# Fitting a helical minibinder to a DUF1801 protein

This site poses a problem of mixed chemistry. Aromatic and methionine side chains offer nonpolar surface, but they lie among lysine-bearing loops and exposed backbone groups that need water or a polar partner. A binder has to cover the first kind of surface without stranding the second.

The target is a DUF1801 domain-containing protein from Mycoplasmatota, possibly one domain of a longer chain. The structures and binding effects described here are all inferred by computation, and none is an observation.

Target sequence: MSYSSIADYRLTLTEEQIWWFDHVRDYVLQKYPTLSFTLSYQRPMFKIKPKLFLMLGGGKNHFSIYTTDFDYVNTWKEKKIPGLKFGKSAVLFPLNKKEMITLAYQMCDEVIYRAN

Starting minibinder, 76 residues: ESPELRKLKRRKAELEAEMAKQRAKYKRLISKSGSPKDKKRLQKEADNVDDDLQHEPHEVIVDIPLLEAELAEAAQ

The two are predicted to dock like this:
């Protein structure tokens, strides 16, 4: 399905996915109110620099934060935090472990900090 | 449009089509199921398939906007 807005994207989410999406969205926009937050490639995206972004996504069992800062993602992979999964560009948070939301905040803060 | 960007966009479209096909398949199977227990089992299976299919396309979704930004920078 093609979405026309972030609000339309959010309507497709389950309650658990909405909890993670809303918490990360609100944290980032409150702390970094000048960041562009738009629907790009059918996914919500915070644009930090032309080649640096944070993209939100996930599936039925996880909430995911993607970034083009691949080196940063590798540093998290090496921490071996139980419960987290990783890709080249992503940290995947299990939806049922809401206490990990502070790790999602930390990722957003550190990616943005590394851009400066 | 660069050949590499076209290839990534085609791969994204292929992955999105496969996800839609699997979602439609499970929606049909669940609607035809006769019991709440079978519906719950099929929904859990559908969720696992969806998670597996989403993992691979997430990297393509990231690669496309990155490549577009690189091409735009090179054109200046």
């Amino acid at each position: 399905m093609s979405y026309s807005s972030i609000a339309d994207y959010r309507l497709t989410l389950t309650e658990e996915q909405i909890w993670w999406f809303d918490h990360v969205r609100d944290y980032v926009l409150q702390k970094y109110p000048t960041l562009s937050f738009t629907l790009s490639y059918q996914r919500p995206m915070f644009k930090i620099k032309p080649k640096l972004f944070l993209m939100l996504g996930g599936g039925k069992n996880h909430f995911s934060i993607y970034t083009t800062d691949f080196d940063y993602v590798n540093t998290w992979k090496e921490k071996k935090i139980p419960g987290l999964k990783f890709g080249k560009s992503a940290v995947l948070f299990p939806l049922n472990k809401k206490e990990m939301i502070t790790l999602a905040y930390q990722m957003c803060d550190e990616v943005i900090y590394r851009a400066n | 449009e660069s050949p590499e960007l076209r290839k990534l966009k085609r791969r994204k479209a292929e992955l999105e089509a496969e996800m839609a096909k699997q979602r439609a398949k499970y929606k049909r199977l669940i609607s035809k199921s006769g019991s709440p227990k079978d519906k719950k089992r099929l929904q859990k299976e559908a969720d696992n398939v969806d998670d597996d299919l989403q993992h691979e396309p997430h990297e393509v979704i990231v690669d496309i906007p990155l490549l577009e930004a690189e091409l735009a920078e090179a054109a200046q």

The binder starts out docked by its second helix. Its Ile61, Val62, Pro65 and Leu66 cover a largely nonpolar patch that includes target Phe53, Met55 and Phe70, while its acidic residues reach toward target Lys51, Lys60 and Lys88. Each round makes replacements in the best design so far.

## Round 1: p.Val62Ile + p.Leu66Lys

Against the best design so far, here the starting sequence, this variant is predicted to bind more weakly. Binder Val62 rests on target Phe53, Met55, Tyr66 and Ser89, and binder Leu66 on target Lys51, Thr68 and Phe70. The variant has no reliable docked structure, so its contacts are unknown. Isoleucine could crowd its site, or the new lysine could repel target Lys51. Neither is kept.

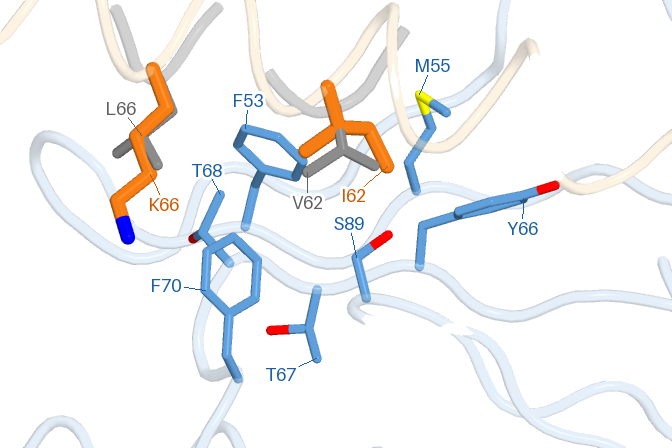
Close-up of p.Val62Ile + p.Leu66Lys near target Phe53, Met55 and Phe70, with old side chains gray, new ones orange and target residues blue. These views use one predicted model apiece and draw its polar contacts as dashes; only those that persist from model to model count as bonds in the text.

## Round 2: p.Leu66Ile

The p.Leu66Ile replacement compromises predicted affinity and is dropped. No dependable pose emerges to compare with leucine's packing on target Lys51, Thr68 and Phe70. Isoleucine is equally large and greasy but branches nearer the backbone, which suggests that shape matters here.

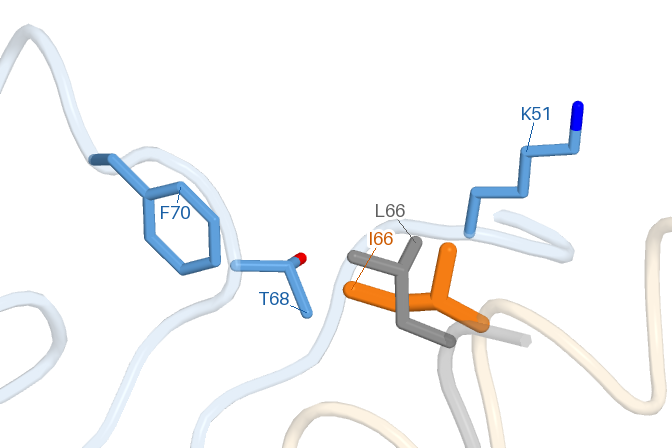
The p.Leu66Ile replacement beside target Lys51, Thr68 and Phe70.

## Round 3: p.Lys12Ser + p.Glu68Val

With this pair, modelled binding comes out weaker than for the best design so far. Binder Lys12, on the first helix, has no stable contact at this stage, whereas binder Glu68 lies against target Tyr41 and hydrogen-bonds to it. Valine cannot make that bond, a plausible cost, but the variant's placement is uncertain and the serine could contribute. Both are discarded.

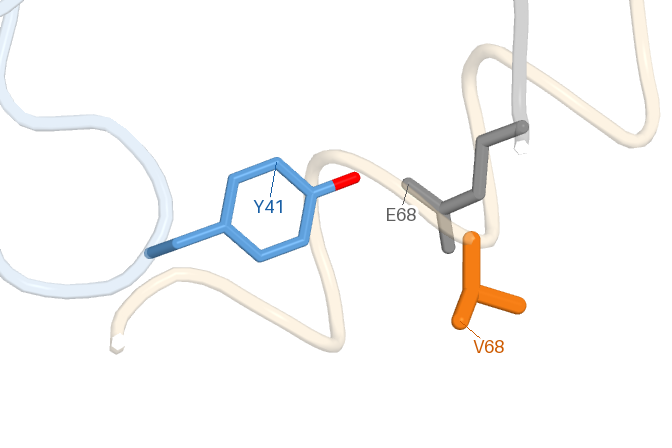
The p.Glu68Val replacement near target Tyr41, with the variant overlaid on the earlier pose.

## Round 4: p.Val62Thr + p.Leu66Ile

Per the model, binding moves sharply downward, and the pair is dropped. There is no trustworthy structure, but p.Leu66Ile alone costs less in round 2, so the threonine probably adds to the damage. It swaps a valine methyl for a hydroxyl, which may go unsatisfied against target Phe53 and Met55.

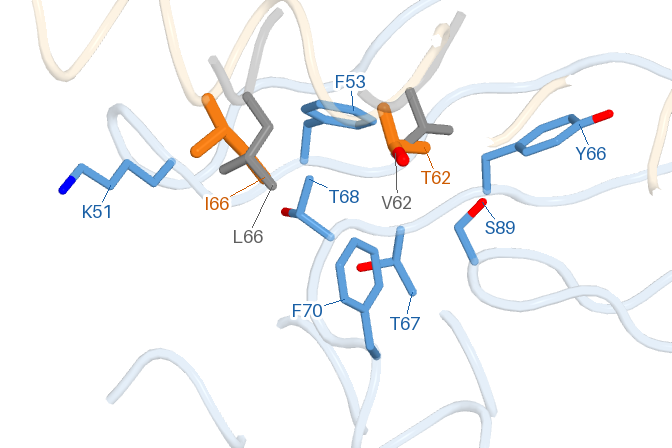
The p.Val62Thr + p.Leu66Ile pair with target Phe53, Tyr66, Thr68 and Phe70.

## Round 5: p.Asn48Thr

Predicted engagement of the target persists essentially unchanged. Asparagine and threonine both only graze target Asn61, so little seems to be at stake. Binder Ala69 loses its contact with target Lys51 at no evident cost. The starting design stays.

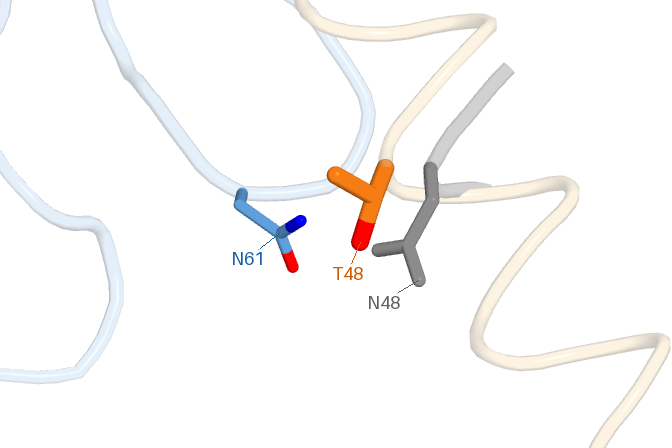
The p.Asn48Thr replacement next to target Asn61.

## Round 6: p.Glu73Tyr

With p.Glu73Tyr, computed binding suffers badly. Binder Glu73 forms a salt bridge with target Lys51, and a neutral, bulky tyrosine cannot supply that pairing. The variant cannot be placed reliably, so the lost charge is a likely explanation, with added bulk another. Glutamate stays.

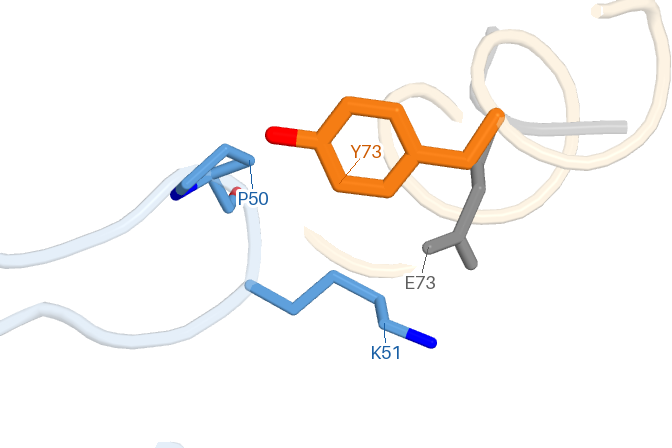
The p.Glu73Tyr replacement by target Pro50 and Lys51, overlaid on the earlier pose.

## Round 7: p.Glu70Val

Set against the best design so far, the p.Glu70Val variant is expected to bind less tightly. Binder Glu70 lies against target Lys51 without a salt bridge, and the variant has no settled pose. Valine is shorter, uncharged and less suited to a helix, any of which could matter. It is not kept.

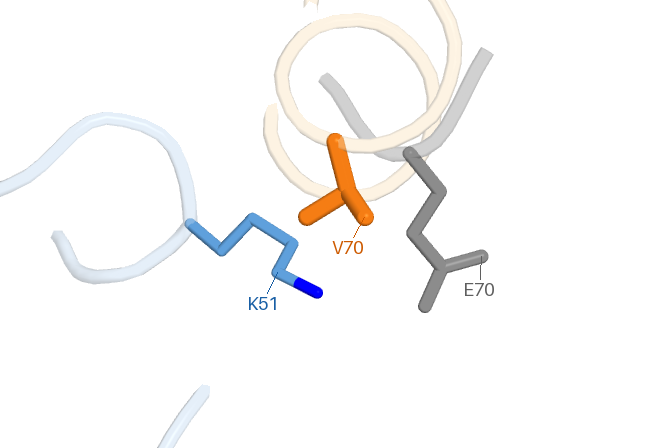
The p.Glu70Val replacement near target Lys51, overlaid on the earlier pose.

## Round 8: p.Gln54Tyr + p.His58Asn

These replacements greatly boost predicted affinity. Binder Gln54 only brushes target Gly58 and Gly59, whereas tyrosine lies against both and hydrogen-bonds to target Ser64. Glycines leave backbone exposed for a flat ring to cover.

Binder His58 simply rests on target Tyr66. The smaller asparagine, whose amide can donate and accept, hydrogen-bonds to target Arg43 and Tyr66 and packs against Met55 and Tyr66. Nearby, binder Asp50 gains contact with target Lys60, and binder Asp51 stops packing on target His62. Either replacement could drive the gain, and both are carried forward.

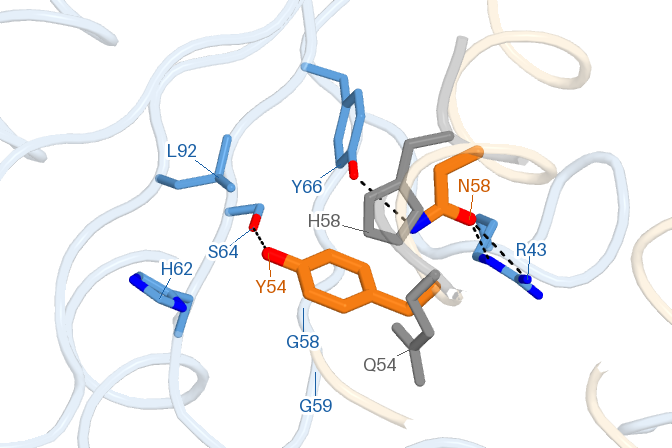
The p.Gln54Tyr + p.His58Asn pair among target Arg43, Gly58, Gly59, Ser64 and Tyr66.

## Round 9: p.Tyr54Asp + p.Asn58His

With this pair, predicted binding comes out far weaker than for the new best design, and neither is kept. Binder Asp54 hydrogen-bonds to the backbone of target Gly59 but gives up Gly58 and Ser64. The restored histidine still hydrogen-bonds to target Arg43 and Tyr66, so those bonds alone cannot explain the difference.

Histidine does lose target Met55, leaning toward Gly57 and Gly58 instead, while binder His55 and Glu59 lose contacts with target Tyr66. The larger ring may seat this stretch of helix less well, though the aspartate could share the blame.

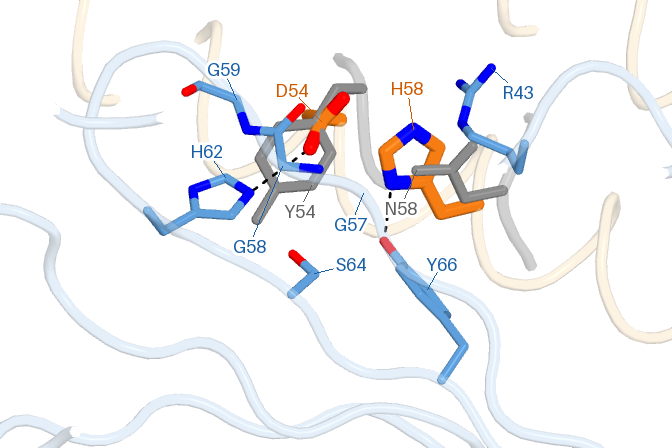
The p.Tyr54Asp + p.Asn58His pair with target Arg43, Gly57, Gly58, Gly59 and Tyr66.

## Round 10: p.Tyr54Asn + p.Glu73Asp

Per the model, binding moves neither clearly up nor down. Binder Asn54 retains only the contact with target Gly58, and binder Asp73 preserves the salt bridge to target Lys51. Unless the two effects cancel, the ring at 54 is dispensable and a shorter acid suffices at 73. Tyr54 and Glu73 remain.

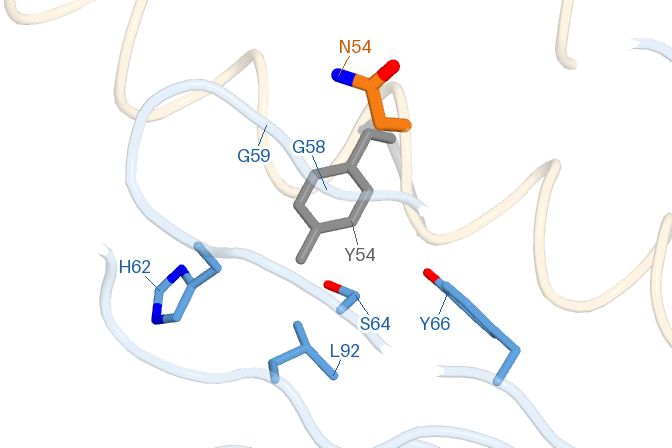
The p.Tyr54Asn replacement near target Gly58, Gly59 and Ser64.

## Round 11: p.Asp50Gly + p.Asp51Ser

Modelled engagement of the target wanes steeply, and the pair is dropped. Glycine loses binder Asp50's contact with target Lys60. Serine keeps Asp51's hydrogen bond to target His62 but loses the packing and backbone hydrogen bond at target Asn61. The grip on this loop probably loosens as the acids go, and glycine may also destabilize the helix.

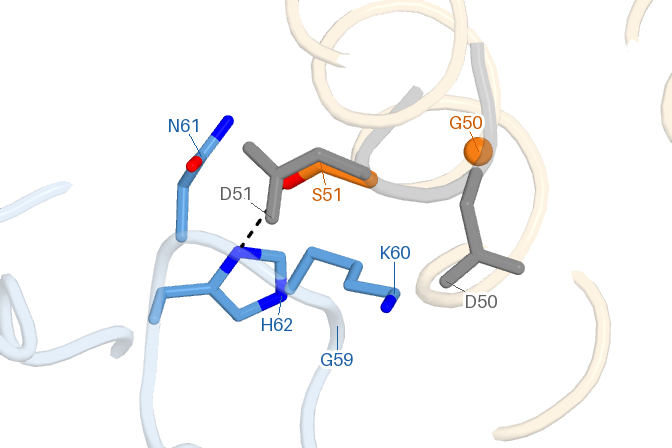
The p.Asp50Gly + p.Asp51Ser pair beside target Lys60, Asn61 and His62.

## Round 12: p.Tyr54Leu + p.Glu70Trp

For this combination, predicted binding suffers heavily, with no dependable pose. Leucine cannot make binder Tyr54's hydrogen bond to target Ser64, but that bond also disappears in round 10 without evident harm. Tryptophan replaces the acid beside target Lys51, as valine does in round 7. That makes binder position 70 a suspect, without clearing the leucine. Both are discarded.

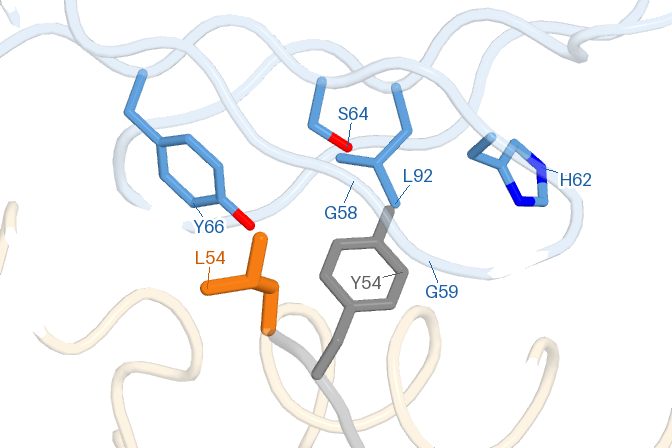
The p.Tyr54Leu replacement near target Gly58, Gly59 and Ser64, overlaid on the earlier pose.

## Round 13: p.Pro65Lys + p.Glu68Tyr

Versus the best design so far, this variant is predicted to bind much more weakly. Binder Pro65 sits on target Tyr41 and Phe53, and binder Glu68 hydrogen-bonds to that tyrosine. The new contacts cannot be established. Lysine may put a charge on nonpolar surface, and the added ring may crowd target Tyr41. Neither is kept.

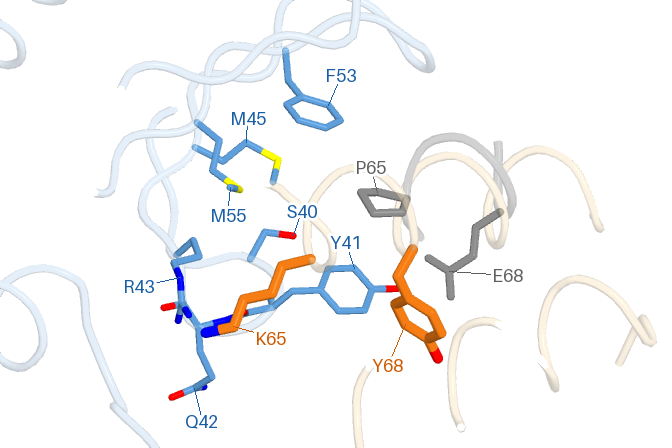
The p.Pro65Lys + p.Glu68Tyr pair near target Tyr41, Met45 and Phe53, overlaid on the earlier pose.

## Round 14: p.Ile61Leu

The p.Ile61Leu replacement severely compromises computed affinity and is dropped. Both isomers pack against target Arg43 and Met55, and the variant even adds contacts, from binder Asp51 to target Gly59 and binder Val62 to target Thr68. The contacts do not explain the loss, though the exact fit of isoleucine may matter.

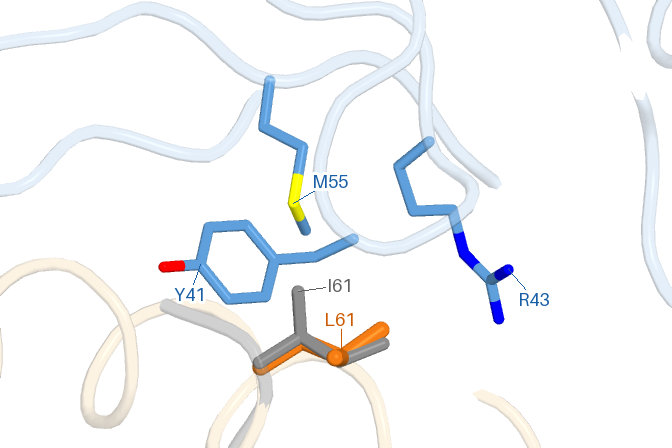
The p.Ile61Leu replacement among target Tyr41, Arg43 and Met55.

## Round 15: p.Pro65Leu

With p.Pro65Leu, predicted binding comes out stronger than for the best design so far. Leucine keeps proline's contacts with target Tyr41 and Phe53 and extends to Ser40 and Met45. Binder Ile61 also gains target Tyr41, although binder Val62 loses target Met55.

The longer hydrocarbon side chain probably fills this nonpolar patch better. Leucine also supplies the backbone NH that proline lacks, which may steady the helix. It is carried forward.

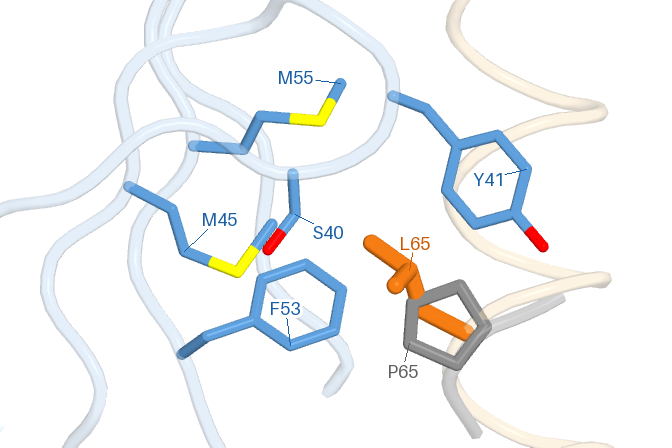
The p.Pro65Leu replacement against target Ser40, Tyr41, Met45 and Phe53.

## Round 16: p.Asp38Arg + p.Pro57Thr

Per the model, binding moves upward, and both replacements are kept. Binder position 38 has no stable target contact before or after. Binder Pro57 has none either, and threonine only skims target Arg43.

The gains appear elsewhere: binder Asp52 forms a salt bridge with target Lys85, and binder Tyr54 spreads onto target Arg43 and Gly57. Removing a helical proline may let these neighbours settle, but an indirect effect of the arginine cannot be excluded.

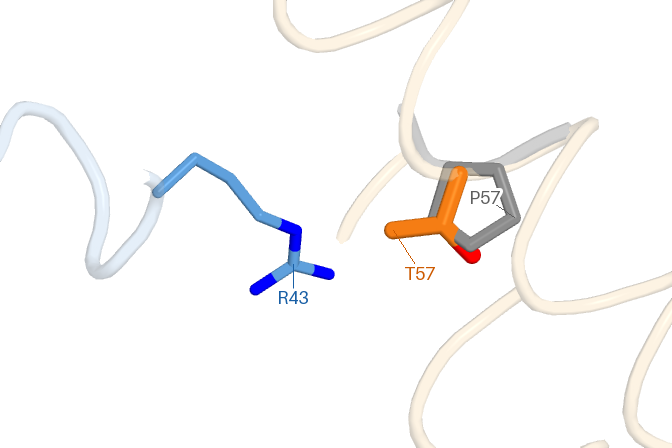
The p.Pro57Thr replacement near target Arg43.

## Round 17: p.Asp47Leu + p.Asn48Ser

Predicted engagement of the target holds about level. Binder Leu47 lies against target Lys60 as the aspartate does, suggesting that this contact needs no charge. Binder Asn48 by now hydrogen-bonds to target Asn61, which serine merely grazes. This edge appears tolerant, and the best design so far stays.

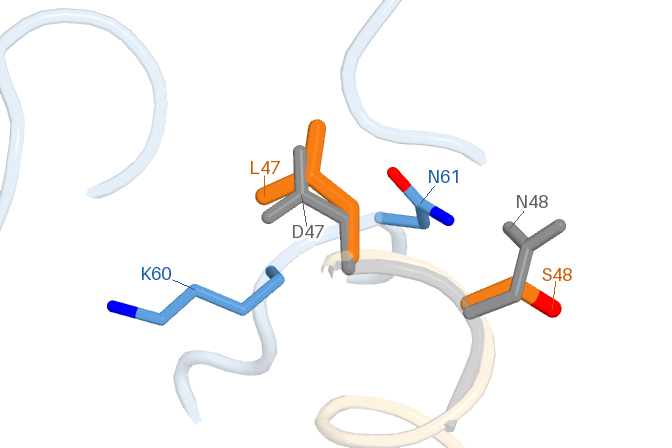
The p.Asp47Leu + p.Asn48Ser pair beside target Lys60 and Asn61.

## Round 18: p.Tyr54Asp + p.Asp63Glu

Here, computed binding is essentially unaffected, and the pair is not adopted. Binder Tyr54 covers target Arg43 and Gly57 through Gly59 and hydrogen-bonds to the Gly58 backbone. Aspartate trades all this for a salt bridge to Arg43. Meanwhile, binder Glu63 loses Asp63's salt bridge to target Lys88, so a gain could be masking a loss.

Tolerance of Asp54 here points toward histidine as the problem in round 9, although the surrounding sequence has since changed.

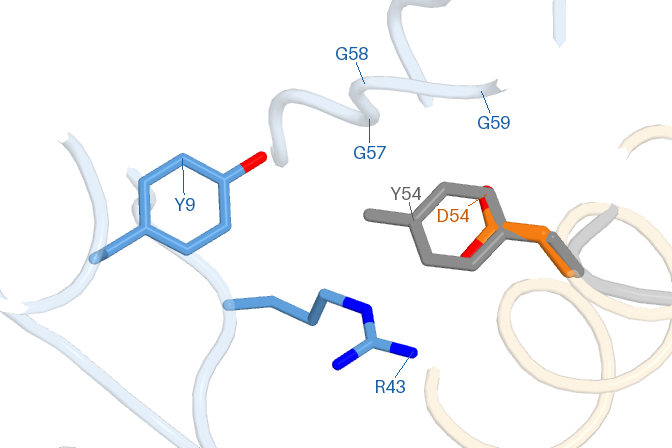
The p.Tyr54Asp replacement with target Arg43, Gly57, Gly58 and Gly59.

## Round 19: p.Asp52Glu + p.Leu66Phe

This variant and the best design so far are predicted to bind about equally. Binder Glu52 loses the salt bridge to target Lys85, which therefore seems inessential. Binder Phe66 keeps target Lys51 and Thr68 but loses Phe70. Like leucine, and unlike isoleucine, it does not branch next to the backbone, which may explain why it is tolerated. Neither is adopted.

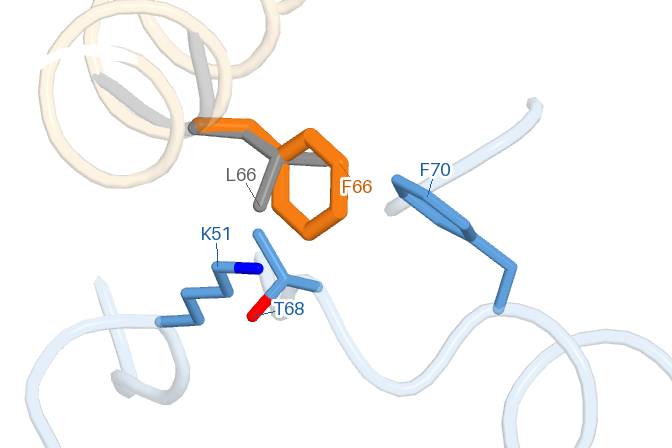
The p.Leu66Phe replacement with target Lys51, Thr68 and Phe70.

## The resulting design

The best design overall comes from round 16 and carries p.Asp38Arg + p.Gln54Tyr + p.Pro57Thr + p.His58Asn + p.Pro65Leu. It is predicted to bind far better than the start, with a confidently modelled interface.

Final sequence: ESPELRKLKRRKAELEAEMAKQRAKYKRLISKSGSPKRKKRLQKEADNVDDDLYHETNEVIVDILLLEAELAEAAQ

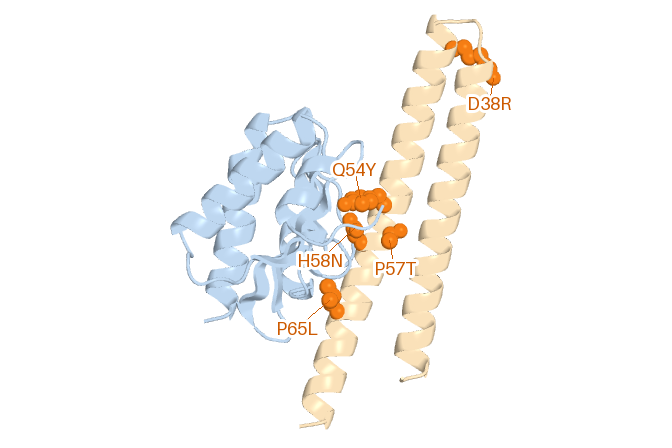
The final complex, with the target pale blue, the binder pale orange and side chains that differ from the start as orange spheres.

## What this target wants from a binder

The predictions favor a closely fitted nonpolar centre: binder Ile61, Val62, Leu65 and Leu66 over target Tyr41, Met45, Phe53, Met55 and Phe70. The support is most direct for Ile61, Leu65 and Leu66, each examined by a single replacement. Beside them, the predictions favor a compact amide at binder position 58, bridging target Arg43 and Tyr66, although that replacement is never tested alone.

Around the rim, they favor acids: binder Asp50 and Asp51 at the target loop from Lys60 to His62, binder Glu68 at target Tyr41, and binder Glu70 and an acid at 73 by target Lys51. Binder positions 47, 48 and 52 look more forgiving, as does 54 among tyrosine, asparagine and aspartate.

The modelled results argue against polar or charged groups in the centre, hydrophobic replacements for the acids at 68, 70 and 73, and proline at 65 and possibly 57. They also warn against treating leucine and isoleucine as interchangeable, since the swap lowers predicted affinity at both 61 and 66.